The target is a type II toxin-antitoxin system HigB family toxin from Prevotella.

Target sequence: MQIIFKDKIDTFIEREEDKDIATLMRMWLRLVEAKDWHGAGELKADFNDIGIFAGRIYLFGFLNSTYAIATRIHFSTRQVFVLAVGKAKEVISKITSF

Starting minibinder: MSEKRFKKKLSALLSFLGKFTKNKEEFSKLKEKVKNSGLSEEEFIELLKEFAKNDSNAQILVEAFLEELEEEEEEEEEEEEQ

The two are predicted to dock like this:
């Protein structure tokens, strides 16, 4: 998949003092870039507990859902759009105000 | 890297790896071995590499984890030299 607005994650990682979440998010970037999901079925097969908000926003949780990445995924173009990244409560608040 | 720091980072990896592993039963066995904490960092790394041989998602994640460990160890050495 191609990750769009990847700099939102890169900026969060550079500002974050917690090295564990930085490591996990870099690992997430590598996995997503290596994947070629043709539909939601293949995505869910790789991400067992993925959250879905408002029917179309995929939420990837980290560290017992303490942190999250909110995305919109265009399977036909193989694109993952980063909408928000950070503490899960802040991410959910941000995507709710859209 | 201190043993406490490594074990914290390993625990974070295992929590995340459990979401993507294709081999849930083998992953449970890996978790039990890690829980028996008499192993060295090198021995835990070898367990991770062996688990990843048969799981393509795990291979990507373990390789990324090991690169992050090396970078973090280099940063700690630089700070200690100050």
């Amino acid at each position: 998949m191609q990750i769009i607005f990847k700099d939102k994650i890169d900026t969060f990682i550079e500002r974050e003092e917690d090295k564990d979440i930085a490591t996990l998010m870099r690992m997430w970037l590598r996995l997503v870039e290596a994947k070629d999901w043709h539909g939601a079925g293949e995505l869910k097969a790789d991400f067992n507990d993925i959250g879905i908000f408002a029917g179309r926003i995929y939420l990837f949780g980290f560290l017992n859902s303490t942190y999250a990445i909110a995305t919109r995924i265009h399977f036909s173009t193989r694109q993952v759009f980063v909408l928000a990244v950070g503490k899960a409560k802040e991410v959910i608040s941000k995507i709710t105000s859209f | 890297m201190s043993e406490k720091r490594f074990k914290k980072k390993l625990s974070a990896l295992l929590s995340f790896l459990g979401k993507f592993t294709k081999n849930k039963e083998e992953f449970s066995k890996l978790k039990e071995k890690v829980k028996n904490s008499g192993l060295s960092e090198e021995e835990f790394i070898e367990l991770l590499k062996e688990f990843a041989k048969n799981d393509s998602n795990a291979q990507i994640l373990v390789e990324a984890f090991l690169e992050e460990l090396e970078e973090e160890e280099e940063e700690e050495e630089e700070e200690e030299e100050q």

All structures and binding effects described here were computed, and none was measured.

The first mutant changed the binder's S to L at position 15 and F to K at position 20, and it was predicted to bind much more weakly than the starting design. Both sites lay in helix 1, where S15 had made no lasting contact and F20 had rested against the target's L31 and F47. The mutant could not be placed reliably on the target. A charge beside those hydrophobic residues may have been costly, but the swaps were not tested separately. The start remained the reference, the best design so far.

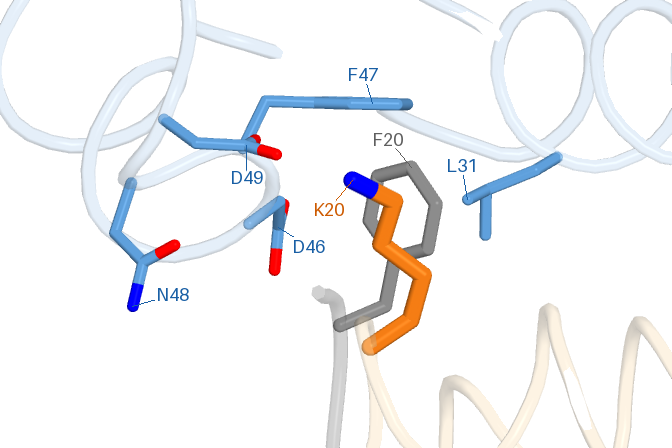
F to K at binder position 20 near the target's L31, D46 and F47, with the old side chain gray, the new one orange and target residues blue. Dashes in these pictures mark polar contacts in a single prediction; only those that persist from model to model count as bonds in the text.

Swapping K to L at position 9 of helix 1 was predicted to weaken binding. The lysine had formed a salt bridge with the target's D20 and a hydrogen bond to its T23. Leucine still touched T23 but could make neither polar interaction, and the binder's R5 also lost its bridge to D20. This patch seemed to favor polar, positively charged partners.

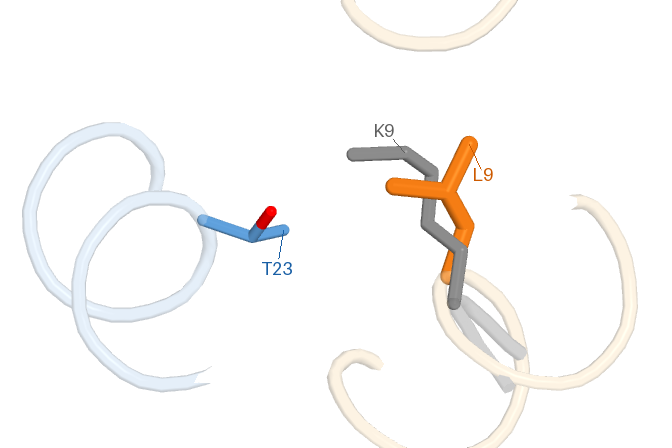
K to L at binder position 9 beside the target's T23, with the old binder overlaid on the new pose.

Next came T to V at position 21 and E to R at position 71, and the predicted effect was positive. Position 21, in a loop, had no persistent contact with the target before or after. In helix 4, the new R71 came near the target's R26, a pairing of like charges that would ordinarily repel. The contacts did not explain the gain. Both swaps were carried into the new reference.

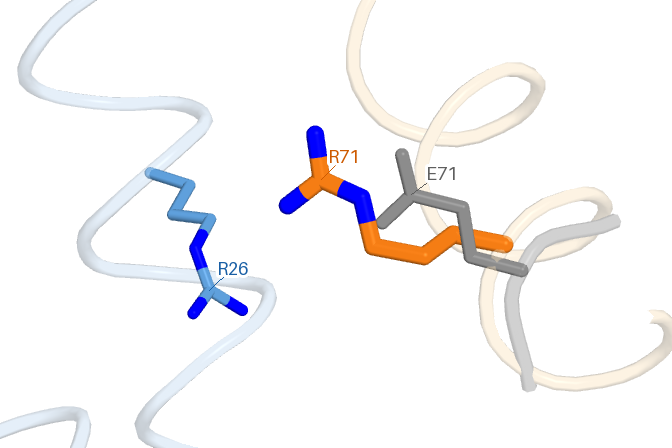
E to R at binder position 71, with the target's R26.

A mutant with F to T at position 20 was predicted to bind more tightly. The smaller threonine kept the contact with the target's F47 and gave up the one with L31. Around it, the binder's F16 traded the target's M27 for F47, A12 reached the target's L24, and the backbone of G18 formed a hydrogen bond with the target's N48. Removing the bulky ring may have let helix 1 settle differently against the target. This became the reference.

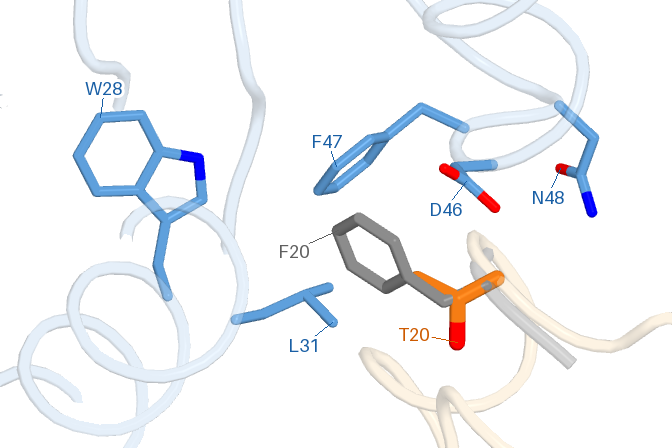
F to T at binder position 20 among the target's W28, L31, D46, F47 and N48.

The combination of L to Y at position 13 and I to V at position 60 was computed to be favorable. In helix 1, tyrosine lay against the target's M27 as leucine had, offering a broad ring to that flexible, nonpolar side chain. In helix 4, valine kept isoleucine's contacts with the target's R30 and L31 and added A34. The binder's A12 also gained contact with the target's D20, while K9 lost its salt bridge there. Neither swap could be credited alone, and both joined the reference.

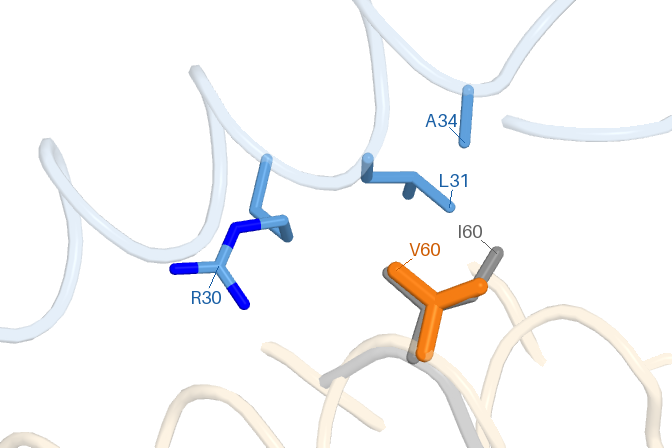
I to V at binder position 60, with the target's R30, L31 and A34.

With L to M at position 47 and V to I at position 60, predicted binding was about the same. Position 47, in helix 3, stayed out of the interface. The restored isoleucine touched the target's R30 and L31 but no longer A34. Either branched hydrophobic residue therefore seemed acceptable at 60, hinting that Y13 had mattered more in the previous gain. The reference did not change.

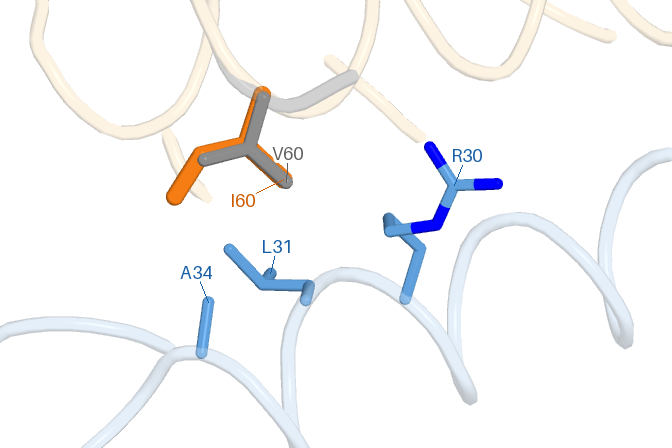
V to I at binder position 60, with the target's R30, L31 and A34.

Changing A to G at position 12 of helix 1 had a roughly neutral predicted effect. Alanine had sat against the target's D20 and L24, whereas glycine only grazed L24. The methyl group's contacts apparently contributed little, and the reference kept its alanine.

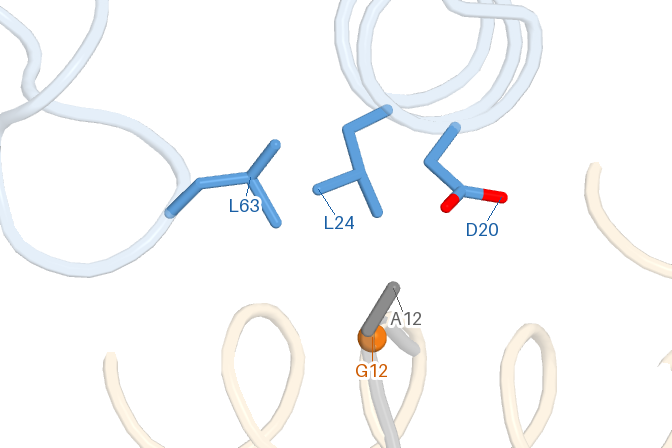
A to G at binder position 12 near the target's D20, L24 and L63.

Swapping F to M at position 16 together with T to V at position 20 was predicted to weaken binding greatly. F16, in helix 1, had nestled among the target's aromatic W28, F47 and F62. Methionine kept W28 and F47 and reached M27, but lost F62. Valine touched the target's L31 and D46 as well as F47, while the binder's K19 slipped off the target's D49. Losing the ring at 16 was a plausible cause, though this pair could not establish it.

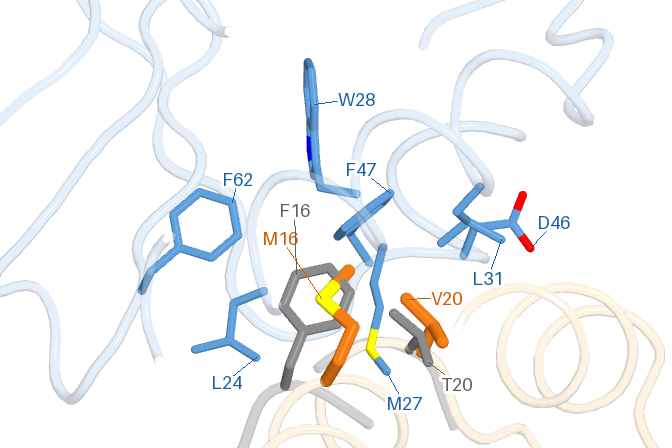
F to M at binder position 16 and T to V at position 20, with target residues including W28, L31, F47 and F62.

For K to E at position 9 with F to L at position 16, the predicted effect was strongly negative. Glutamate preserved the hydrogen bond to the target's T23 but put a negative charge near its D20. Leucine touched the target's M27 and W28 and no longer reached F47 or F62. Charge repulsion and a poorly filled aromatic pocket could each have contributed.

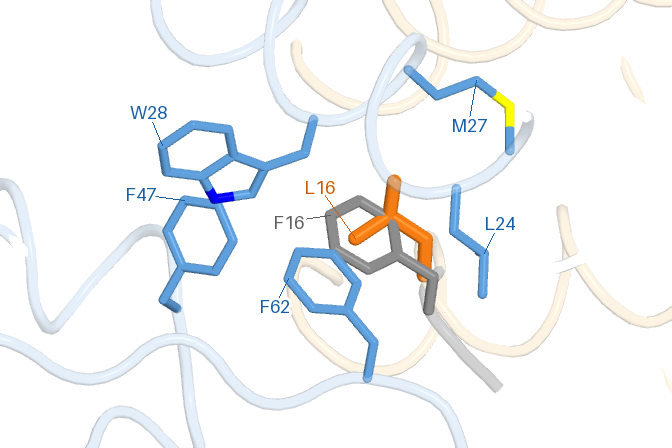
F to L at binder position 16, with the target's L24, M27, W28, F47 and F62.

A mutant carrying V to Q at position 60 and F to M at position 65, both in helix 4, was computed to be highly unfavorable. Glutamine lost the target's R30 and brought a polar amide to the nonpolar L31 and A34. Methionine still met the target's M27, though without a ring's broad surface. Over in helix 1, the binder's R5 and K8 lost their salt bridges to the target's D20, and K9 its hydrogen bond to T23, suggesting that the disturbance spread across the interface.

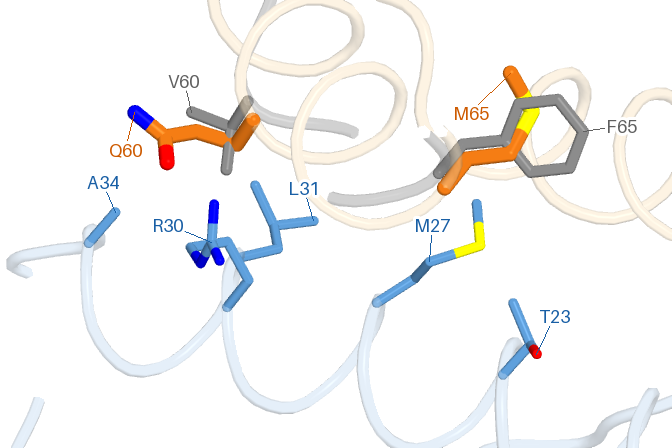
V to Q at binder position 60 and F to M at position 65, with the target's M27, R30, L31 and A34.

The swaps K to H at position 9 and E to S at position 72 gave a design predicted to bind far more weakly. Histidine only brushed the target's T23, where lysine had made a hydrogen bond. In helix 4, E72 had lain against the target's K19, and the short serine did not hold that contact. The binder's R5 also lost its bridge to the target's D20. Both replacements had less reach and little or no charge, which may have suited this polar region poorly.

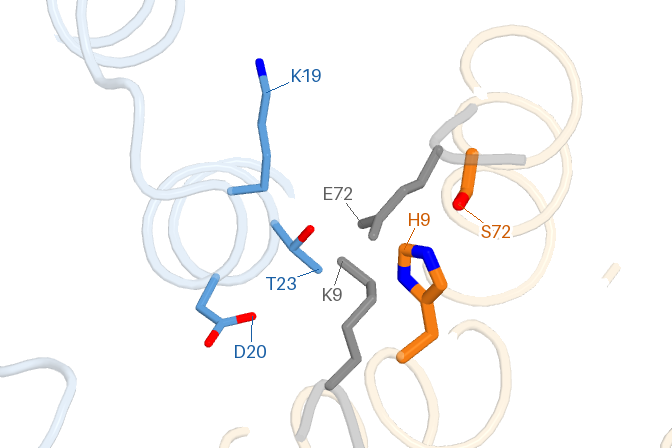
K to H at binder position 9 and E to S at position 72, with the target's K19, D20 and T23.

Pairing K to L at position 9 with E to D at position 50 had a large negative predicted effect. Leucine again touched the target's T23 without a hydrogen bond, and position 50, in helix 3, was away from the target in both designs. The binder's K19 and L61 lost their nonpolar contacts with the target's D49 and L31, respectively. The result agreed with the earlier leucine at 9, although aspartate, a poorer helix former than glutamate, may have added to the cost.

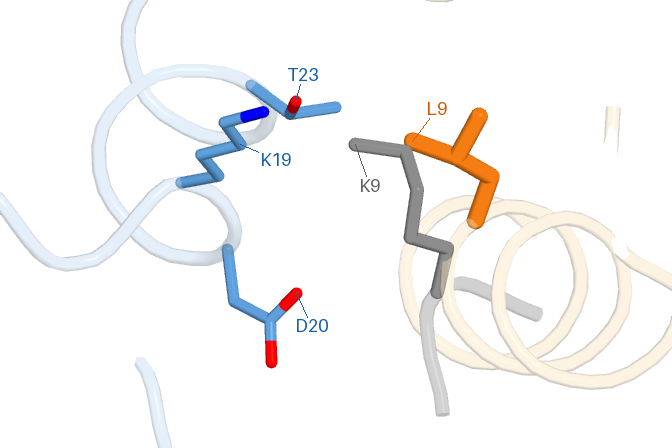
K to L at binder position 9, with the target's K19, D20 and T23.

Changing N to R at position 57 and F to T at position 65 was predicted to weaken binding severely. In helix 4, N57 had touched the target's L31 and formed hydrogen bonds with its K35 and D46, while F65 had covered M27. No dependable bound structure emerged for the mutant. Arginine may have been too long and too positive beside K35, and threonine too small for M27, but these remained guesses.

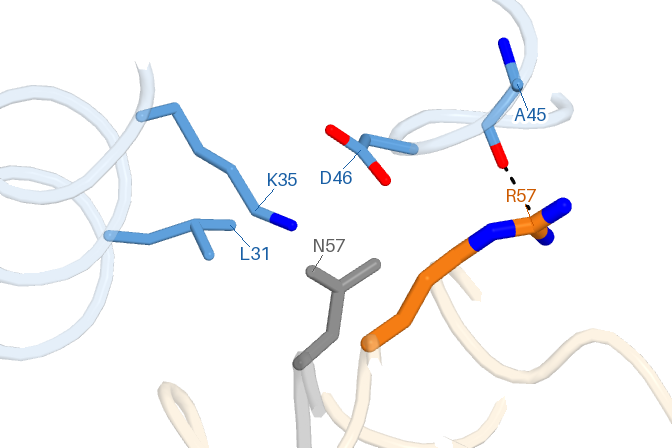
N to R at binder position 57 near the target's L31, K35, A45 and D46.

On its own, F to M at position 16 was computed to be strongly unfavorable. As before, methionine contacted the target's M27, W28 and F47 but missed F62. The binder's R5 and K8 also lost their salt bridges to the target's D20. A flexible hydrophobic chain thus seemed a poor substitute for a flat ring among aromatic neighbors. This swap could have accounted for the earlier loss when it was paired with valine at 20.

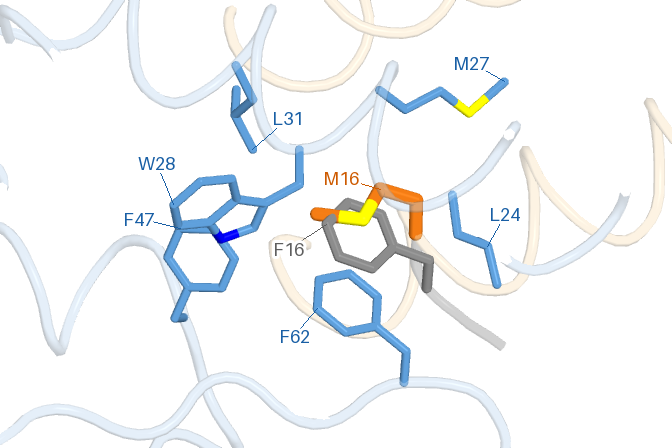
F to M at binder position 16, with target residues including M27, W28, F47 and F62.

The mutant with L to E at position 61 was predicted to bind much more weakly. This helix 4 leucine had sat against the target's M27 and L31, in the hydrophobic middle of the interface. With glutamate, the binder's placement became uncertain. The likely reason was the cost of burying a negative charge against side chains that could not compensate for it.

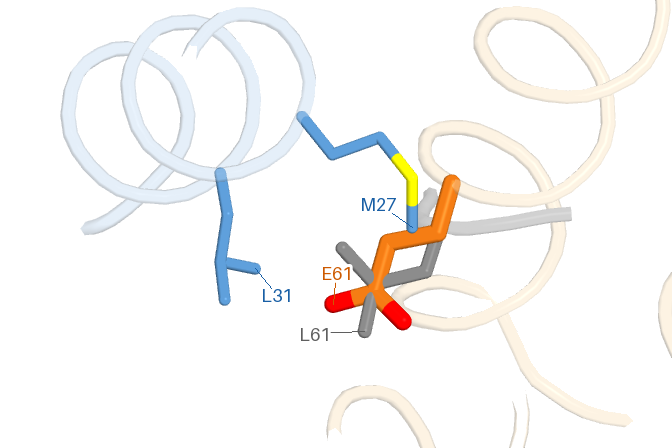
L to E at binder position 61, with the target's M27 and L31.

For R to K at position 5 and K to N at position 9, the predicted effect was sharply negative. Lysine at 5 retained the positive charge but not arginine's salt bridge to the target's D20. The shorter asparagine at 9 lost the hydrogen bond to the target's T23 and hardly reached it. Length and geometry appeared to matter along with polarity at this end of helix 1, though the two effects could not be separated.

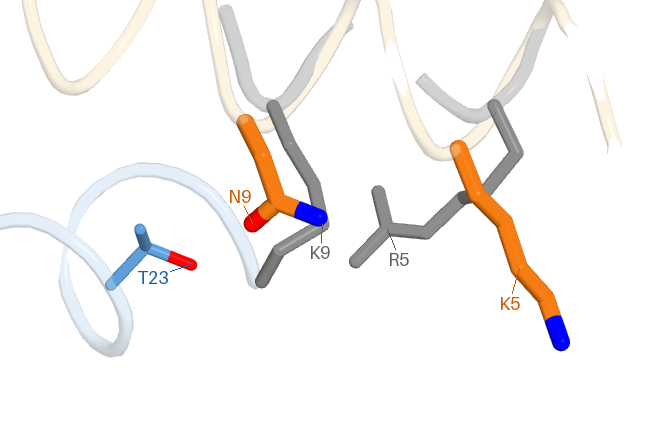
R to K at binder position 5 and K to N at position 9, with the target's T23 and the old binder overlaid on the new pose.

Combining F to L at position 16 with K to R at position 19 was predicted to weaken binding. Leucine left the target's W28, F47 and F62 for L24 and M27. Arginine, also in helix 1, preserved lysine's backbone hydrogen bonds with the target's N48 and its salt bridge to D49, and added hydrogen bonds to the target's S65 and G61 backbone. This loss was smaller than with the other swaps at 16, so arginine may have compensated in part, but it was never tested alone.

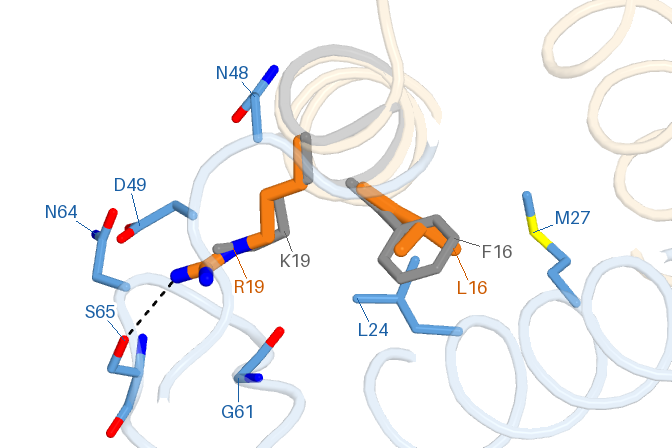
F to L at binder position 16 and K to R at position 19, with target residues including L24, M27, N48, D49, G61 and S65.

A mutant with E to R at position 68 and E to L at position 75 was computed to be very unfavorable. These helix 4 glutamates had formed salt bridges with the target's R26 and K19, respectively. Arginine at 68 still touched the target's T23 and R26 but now faced a like charge, and leucine at 75 lost contact with the target. The binder's R5 and K8 also let go of the target's D20, although K9 regained a bridge to it. Lost charge complementarity was the probable cause.

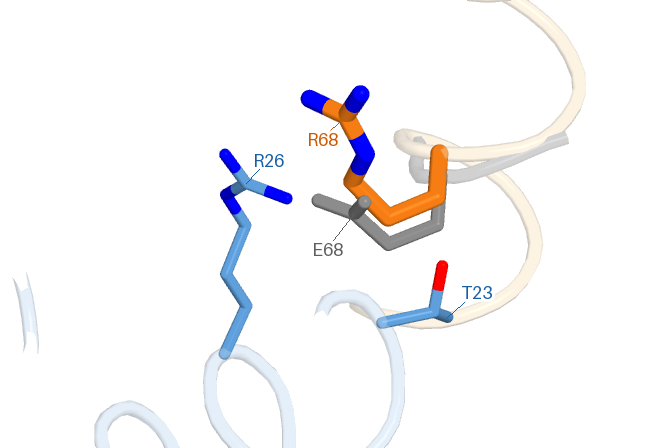
E to R at binder position 68, with the target's T23 and R26.

The best design overall carried L to Y at position 13, F to T at position 20, T to V at position 21, I to V at position 60 and E to R at position 71. It was predicted to bind much more tightly than the start, with a confidently modelled interface.

Final minibinder: MSEKRFKKKLSAYLSFLGKTVKNKEEFSKLKEKVKNSGLSEEEFIELLKEFAKNDSNAQVLVEAFLEELEREEEEEEEEEEQ

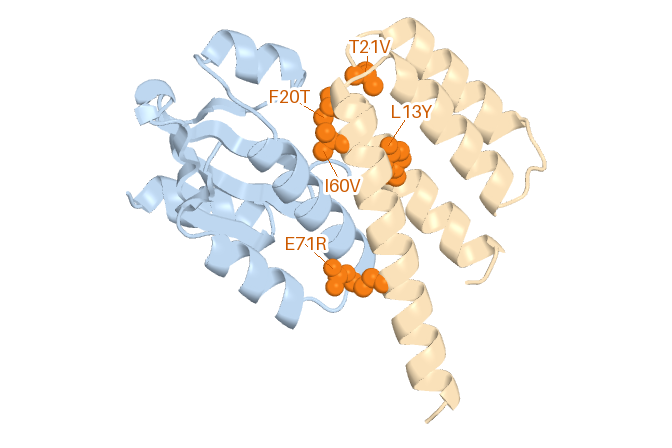
The whole final complex, with the target pale blue, the binder pale orange and side chains that differ from the start as orange spheres.

For this target, the predictions favored a hydrophobic center supplied by binder helices 1 and 4. The clearest preferences were for F16 among the target's W28, F47 and F62, and for L61 against its M27 and L31. The binder's Y13 and F65 also covered M27, though neither was tested alone. Position 60 accepted valine or isoleucine, and position 20 did better with a small threonine than with phenylalanine.

Around that center, the favored designs had well-placed polar partners. The binder's R5 and K8 paired with the target's D20, K9 with T23, K19 with N48 and D49, and N57 with K35 and D46. Binder glutamates 67, 68 and 75 met the target's R30, R26 and K19, respectively, with E72 also beside that lysine. Much of this evidence came from paired swaps or from contacts alone, so it was less certain. The predictions argued against removing the ring at 16, burying a charge at 61 or replacing the lysine at 9, and more tentatively against giving up the acidic partners of the target's R26 and K19.